The starting design is a 92-residue minibinder that rests two helices and the loop between them against its target, a metal-binding protein from Hyphomicrobiales.

Target sequence: MPLITRRAFATQASAAALVALGGVSAAWSLPAAGRPTVTMHKDPSCGCCTGWARHLERAGFTVRSVDSADMIAVKARLGVPEPLQSCHTAEVAGYVVEGHVPVSAIERLLAEAPNATGLAAPGMPIGSPGMEGGPPEVYEVVLFGAGGPRLYGRFRGSAPV

Starting binder sequence: QRRRRRRIERLYRQIKRDLDKLVEESGNPELQETADNLLGGLNMFRRYNSYLPKDITRFLRGSFDLDDPTQRRRVRRIERLLDREFKEVRLL

Computed backbone of the complex, before any changes:
Amino acid sequence: MPLITRRAFATQASAAALVALGGVSAAWSLPAAGRPTVTMHKDPSCGCCTGWARHLERAGFTVRSVDSADMIAVKARLGVPEPLQSCHTAEVAGYVVEGHVPVSAIERLLAEAPNATGLAAPGMPIGSPGMEGGPPEVYEVVLFGAGGPRLYGRFRGSAPV
Amino acid sequence: QRRRRRRIERLYRQIKRDLDKLVEESGNPELQETADNLLGGLNMFRRYNSYLPKDITRFLRGSFDLDDPTQRRRVRRIERLLDREFKEVRLL
């Protein structure tokens, strides 16, 4: 009877086969529990875009930078209204992210998955992610799409206020 | 016209040189990233007319130490160059 019990626990030999299945090649082929890739369209000379990208990378996003010679065409193609425009335009999980949008706003966007085109932080808000240099101002992040823009949140630096 | 575009490019190069001097005069090399951010915003304005000039000017004044007379004088010079470039770009 103890051999049957140990053979029942020797289903660990079957577990050894499962370890061979777990031959962890599959673990290397599995997508990491990471965040979606952010494609950032930028003018080649944009330094503040690099600062913004670092904020996203620290939060676990992979940022792919794409230089463009015609950011007007990029913004028109991606549907960014002129009043909402900033220096760079990004795409993440089917959304457009215009300008220095804080990571927490992007995280909320992805969690809520609203029926919208995307988020914008218009202009050059002092202290927004990648636009550090002076006393942070309060700025707005806007959700935009076919229904027109609406306030998504207010921020100082990277923090919601 | 082409003469206006050449003036815009000359003004841009002057602003870049003055920002490099401002960072040096500040004694804070971390402000080089700040200067690069301002130049990036200026590039978007001069190439696409897509920013408000007031946002660029506010960023400049908010980012450097205007209580330091050396920095204040340099910032004033940069503001005058920016005002000239804003006018030239608007006339394209």

On the binder's second helix, Asn37 lies against target Cys48 and Met131, while Met44, Arg47 and Tyr48 cover the area around target Asp43 and Met71. Binder Tyr51 reaches from the loop to target Ser86, Cys87, Gly123 and Met124. On the third helix, Arg58 pairs with target Glu137, and Phe59 meets target Met124, Ile126 and Met131.

Every structure here, like every effect on binding, comes from computation rather than experiment. Each variant is built on, and compared with, the best design so far, called the reference.

## Variant 1: S50I

S50I, in the binder's loop, outperforms the starting design in silico by a wide margin. Serine only grazes target Gln85, whereas isoleucine settles against target Ile72, Lys75 and Ser86. The larger, nonpolar side chain probably buries surface that serine leaves open. The mutation is carried forward.

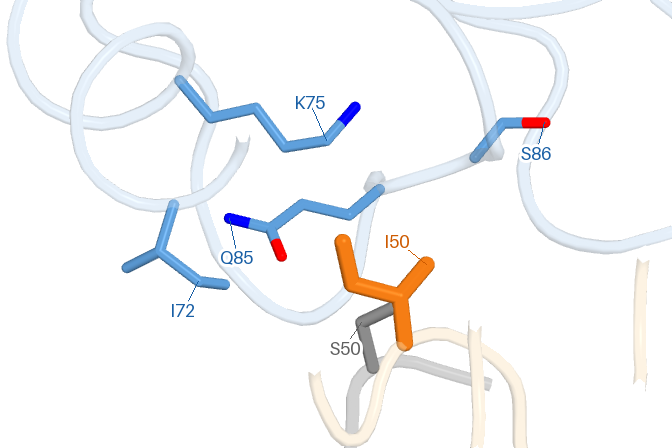
S50I, with the old side chain in gray, the new one in orange, and target Ile72, Lys75, Gln85 and Ser86 in blue. These views use one predicted model apiece and draw its polar contacts as dashes; the text goes by what most predictions agree on, which may be fewer bonds.

## Variant 2: E33T

With E33T in the second helix, the binder heavily underperforms the reference in silico. Glu33 forms a salt bridge with target Arg54, although it also lies near the like charge of target Glu132. Threonine makes no stable contact, which suggests that the lost attraction matters more than the relieved repulsion. Glu33 stays.

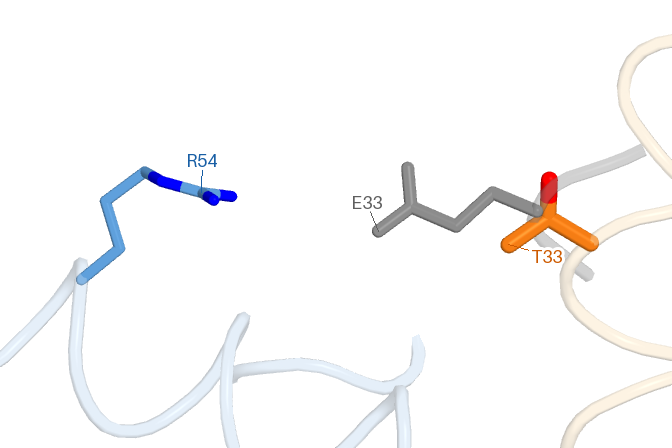
E33T, shown with target Arg54.

## Variant 3: R47K

R47K exchanges one positive residue for another in the second helix, and greatly underperforms in silico. Lysine preserves the salt bridge to target Asp43, and binder Asn37 gains a hydrogen bond to the backbone of target Cys48. These contacts do not explain the drop. The reference keeps Arg47.

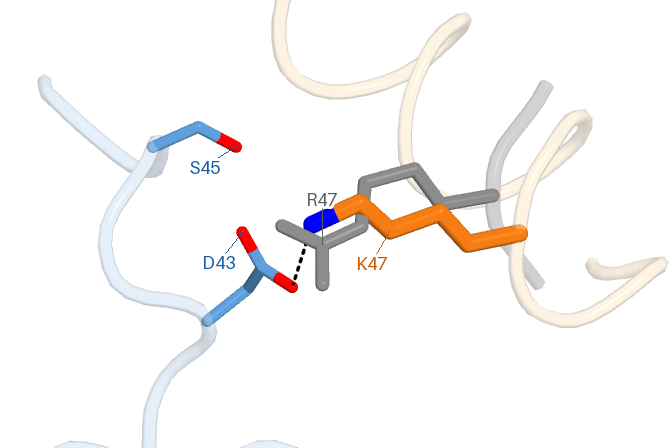
R47K beside target Asp43 and Ser45.

## Variant 4: Y48L

The neighbouring mutation Y48L underperforms the reference in silico by a large amount. Tyr48 hydrogen-bonds to target Asp43 and the backbone of Ala69, and lies against Asp43, Asp70, Met71 and Ile72. Leucine, with no ring or hydroxyl, retains only Met71 and Ile72. Binder Ile50 also loses target Ile72, and new contacts from binder Phe45 to target Ser86 and Cys87 apparently fail to compensate. Tyr48 is retained.

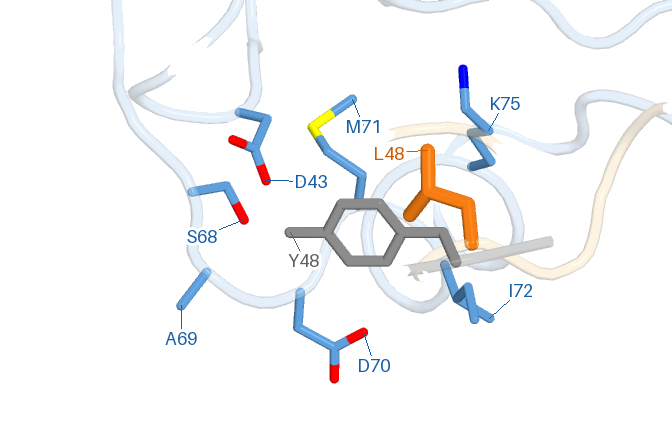
Y48L among target residues including Asp43, Ala69, Asp70, Met71 and Ile72.

## Variant 5: Y51I

Y51I, in the loop, outperforms the reference in silico. Isoleucine touches the same target residues as tyrosine (Ser86, Cys87, Gly123 and Met124) but gives up hydrogen bonds to Ser86 and the Cys87 backbone, while binder Ile50 loses target Ile72. A compact nonpolar side chain may fit this spot more comfortably, though the contacts alone do not account for the gain. The reference now carries S50I and Y51I.

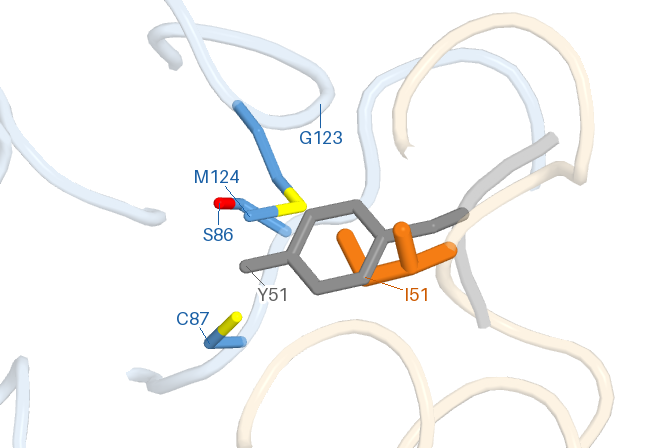
Y51I with target Ser86, Cys87, Gly123 and Met124.

## Variant 6: Y48I

Placing isoleucine in the second helix through Y48I gives a variant that underperforms in silico. Of tyrosine's target partners only Met71 remains, and contacts rearrange around binder Leu31, Glu33, Thr34 and Asn37. As with leucine, an aliphatic side chain seems unable to replace a broad ring that also hydrogen-bonds. The mutation is dropped.

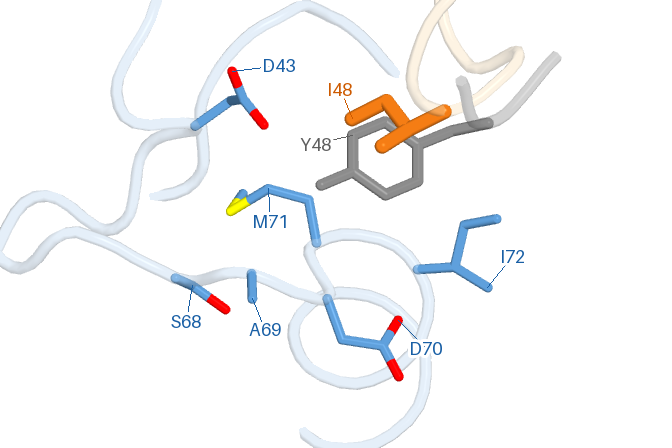
Y48I near target Asp43 and the stretch from Ser68 to Ile72.

## Variant 7: M44S

M44S, also in the second helix, performs about level with the reference in silico. Methionine rests on target Asp43, Met71 and Cys87, while the short, polar serine has no lasting partner. A residue can thus sit in the interface and apparently contribute little net benefit. Met44 remains.

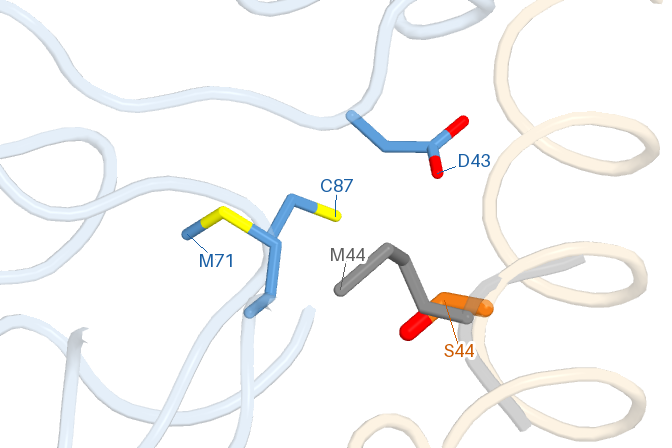
M44S facing target Asp43, Met71 and Cys87.

## Variant 8: I56K

In the third helix, I56K sharply underperforms in silico. Ile56 only brushes target Met124, and lysine finds no steady partner. Elsewhere, binder Leu31 loses target Gly133, binder Ile51 loses target Ser86, and binder Thr34 loses its hydrogen bond to the backbone of target Glu132. Isoleucine may support the binder's own packing, which a charge would disturb, and it stays in place.

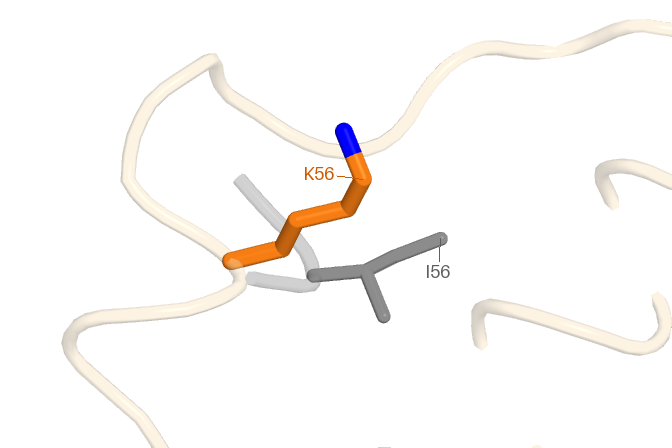
I56K, with the old binder laid onto the new pose and no target residue close enough to draw.

## Variant 9: S63T

S63T adds a methyl group farther along the third helix and roughly matches the reference in silico. Serine skims target Ile126, Gly133 and Gly134, and threonine is just as loosely engaged with Ile126, Gly134 and Pro135. Either small polar residue seems acceptable at this edge, and Ser63 is kept.

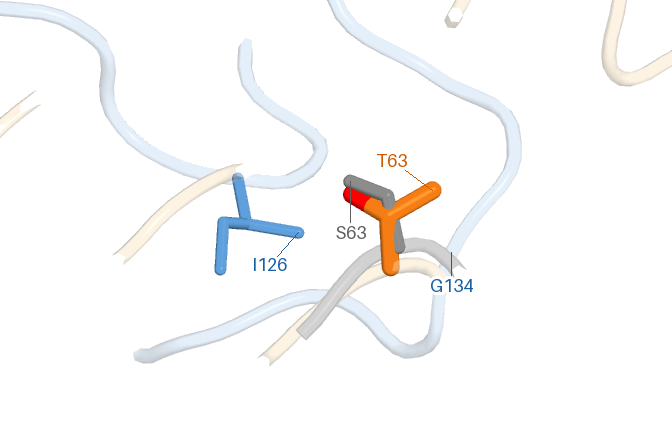
S63T next to target Ile126 and Gly134.

## Variant 10: G41I

The second-helix mutation G41I underperforms severely in silico. Glycine makes only glancing contact with target Met124. Isoleucine presses on target Met124 and Met131, and the binder shifts: its Met44, Ile50 and Pro53 come onto Met124, while its Leu31, Thr34 and Asn37 lose contacts along the target loop from Gly130 to Gly133. Having no side chain probably lets the helix sit close, and Gly41 stays.

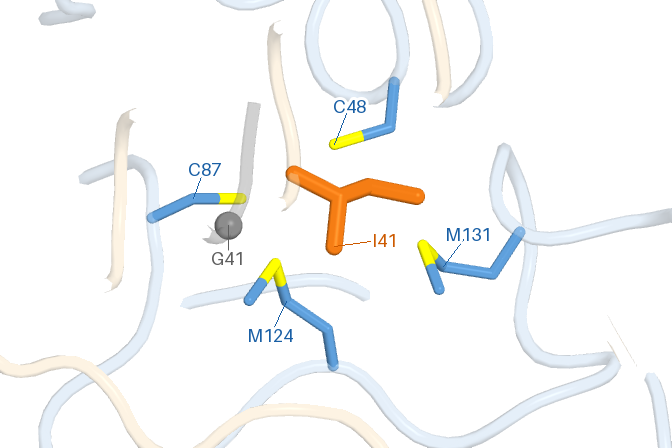
G41I amid target Cys48, Cys87, Met124 and Met131.

## Variant 11: F59R

With F59R in the third helix, the design strongly underperforms the reference in silico. Phenylalanine covers a nonpolar patch formed by target Met124, Ile126 and Met131. Arginine keeps the latter two and hydrogen-bonds to the backbone of target Met131 and Glu132, but loses Met124. The new bonds likely cannot repay the cost of putting a charge where an aromatic ring was. Phe59 is retained.

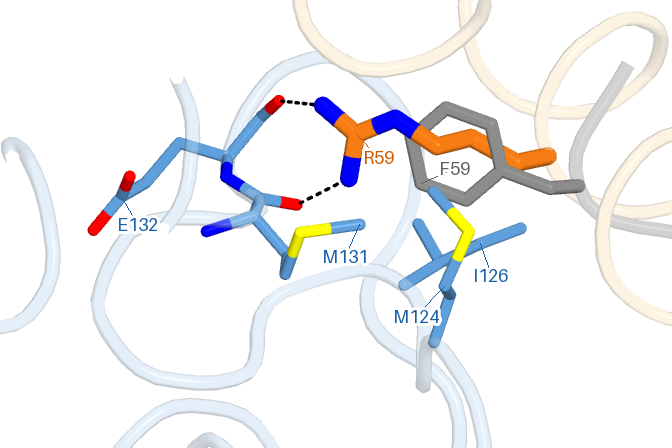
F59R with target Met124, Ile126, Met131 and Glu132.

## Variant 12: I50L

I50L, in the loop, comes out about even with the reference in silico. Isoleucine at this stage contacts target Lys75, Gln85 and Ser86. Leucine trades Ser86 for Ile72, and binder Met44 loses target Met71. The site appears to accept either shape of medium-sized hydrophobic residue, and Ile50 remains.

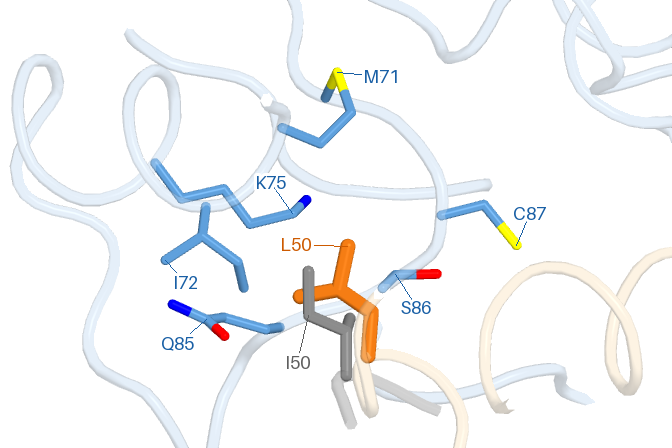
I50L among target residues including Ile72, Lys75, Gln85 and Ser86.

## Variant 13: G40D

G40D adds an acidic side chain to the second helix and outperforms the reference in silico. Glycine has no stable target contact here. Aspartate nestles against target Cys46 and Cys48 and hydrogen-bonds to the backbone of Gly47 and Cys48. These two begin a target helix, where free backbone NH groups commonly welcome a carboxylate, a plausible reason for the gain. Binder Asn37 also gains a hydrogen bond to the backbone of target Glu132, while binder Leu31 loses target Gly133. G40D joins the reference.

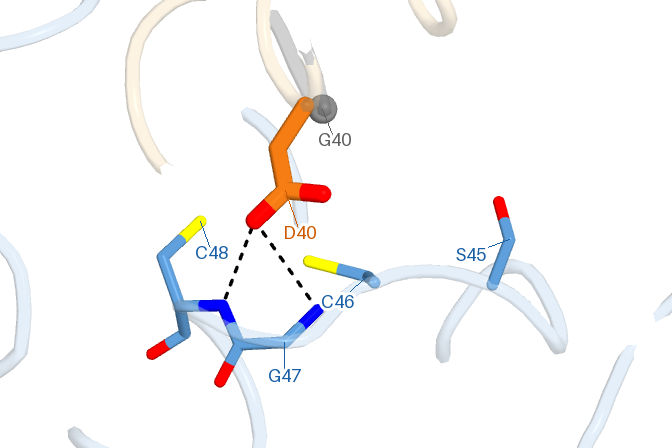
G40D alongside target Ser45, Cys46, Gly47 and Cys48.

## Variant 14: R47D

Reversing a second-helix charge with R47D leaves performance in silico essentially unchanged. The salt bridge to target Asp43 gives way to two negative charges close together, and binder Leu31 regains target Gly133. Since lysine keeps the bridge and fares much worse, charge pairing does not explain this position. Arg47 stays.

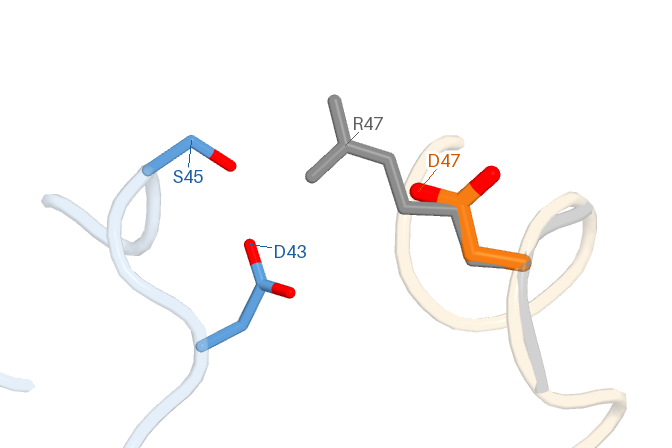
R47D near target Asp43 and Ser45.

## Variant 15: D40W

D40W, in the second helix, underperforms the reference in silico. Tryptophan spreads over target Asp43, Ser45, Cys46, Cys48 and Cys87, but lacks aspartate's hydrogen bonds to the target backbone. Binder Asn37 also loses its bond to target Glu132. Well-placed polar bonds seem to be worth more here than broader coverage, and Asp40 is kept.

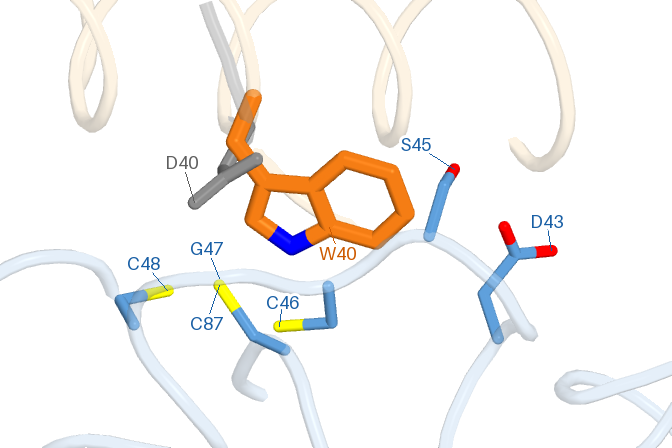
D40W with target Asp43, Ser45 to Cys48, and Cys87.

## What the predictions favor

The best design overall combines G40D, S50I and Y51I, and it far outperforms the starting design in silico, with a confidently predicted interface.

Final binder sequence: QRRRRRRIERLYRQIKRDLDKLVEESGNPELQETADNLLDGLNMFRRYNIILPKDITRFLRGSFDLDDPTQRRRVRRIERLLDREFKEVRLL

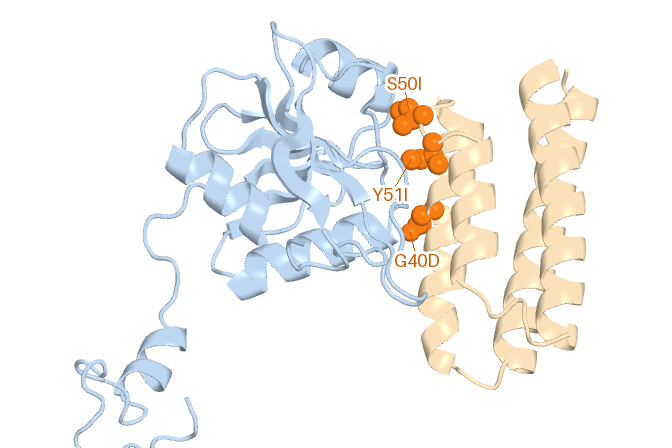
The whole final complex, with the target in pale blue, the binder in pale orange, and side chains that differ from the start as orange spheres.

The predictions favor medium-sized hydrophobic residues in the binder's loop: isoleucine or leucine at position 50, near target Lys75 and Gln85, and isoleucine at 51, against target Cys87 and Met124. They also favor two aromatic binder residues, Tyr48 for packing and hydrogen bonds around target Asp43 and Ala69 to Ile72, and Phe59 for the methionine-rich patch. Acidic side chains do best at binder position 40, facing the backbone of target Gly47 and Cys48, and at 33, although the salt bridge from Glu33 to target Arg54 is not seen in the final model.

The changes to avoid in the binder, by the same predictions, are bulk at Gly41, tryptophan in place of Asp40, threonine at 33, aliphatic replacements for Tyr48, positive charge at 56 or 59, and lysine at 47. Serine at 44, aspartate at 47 and threonine at 63 are each tolerated, but none improves predicted binding.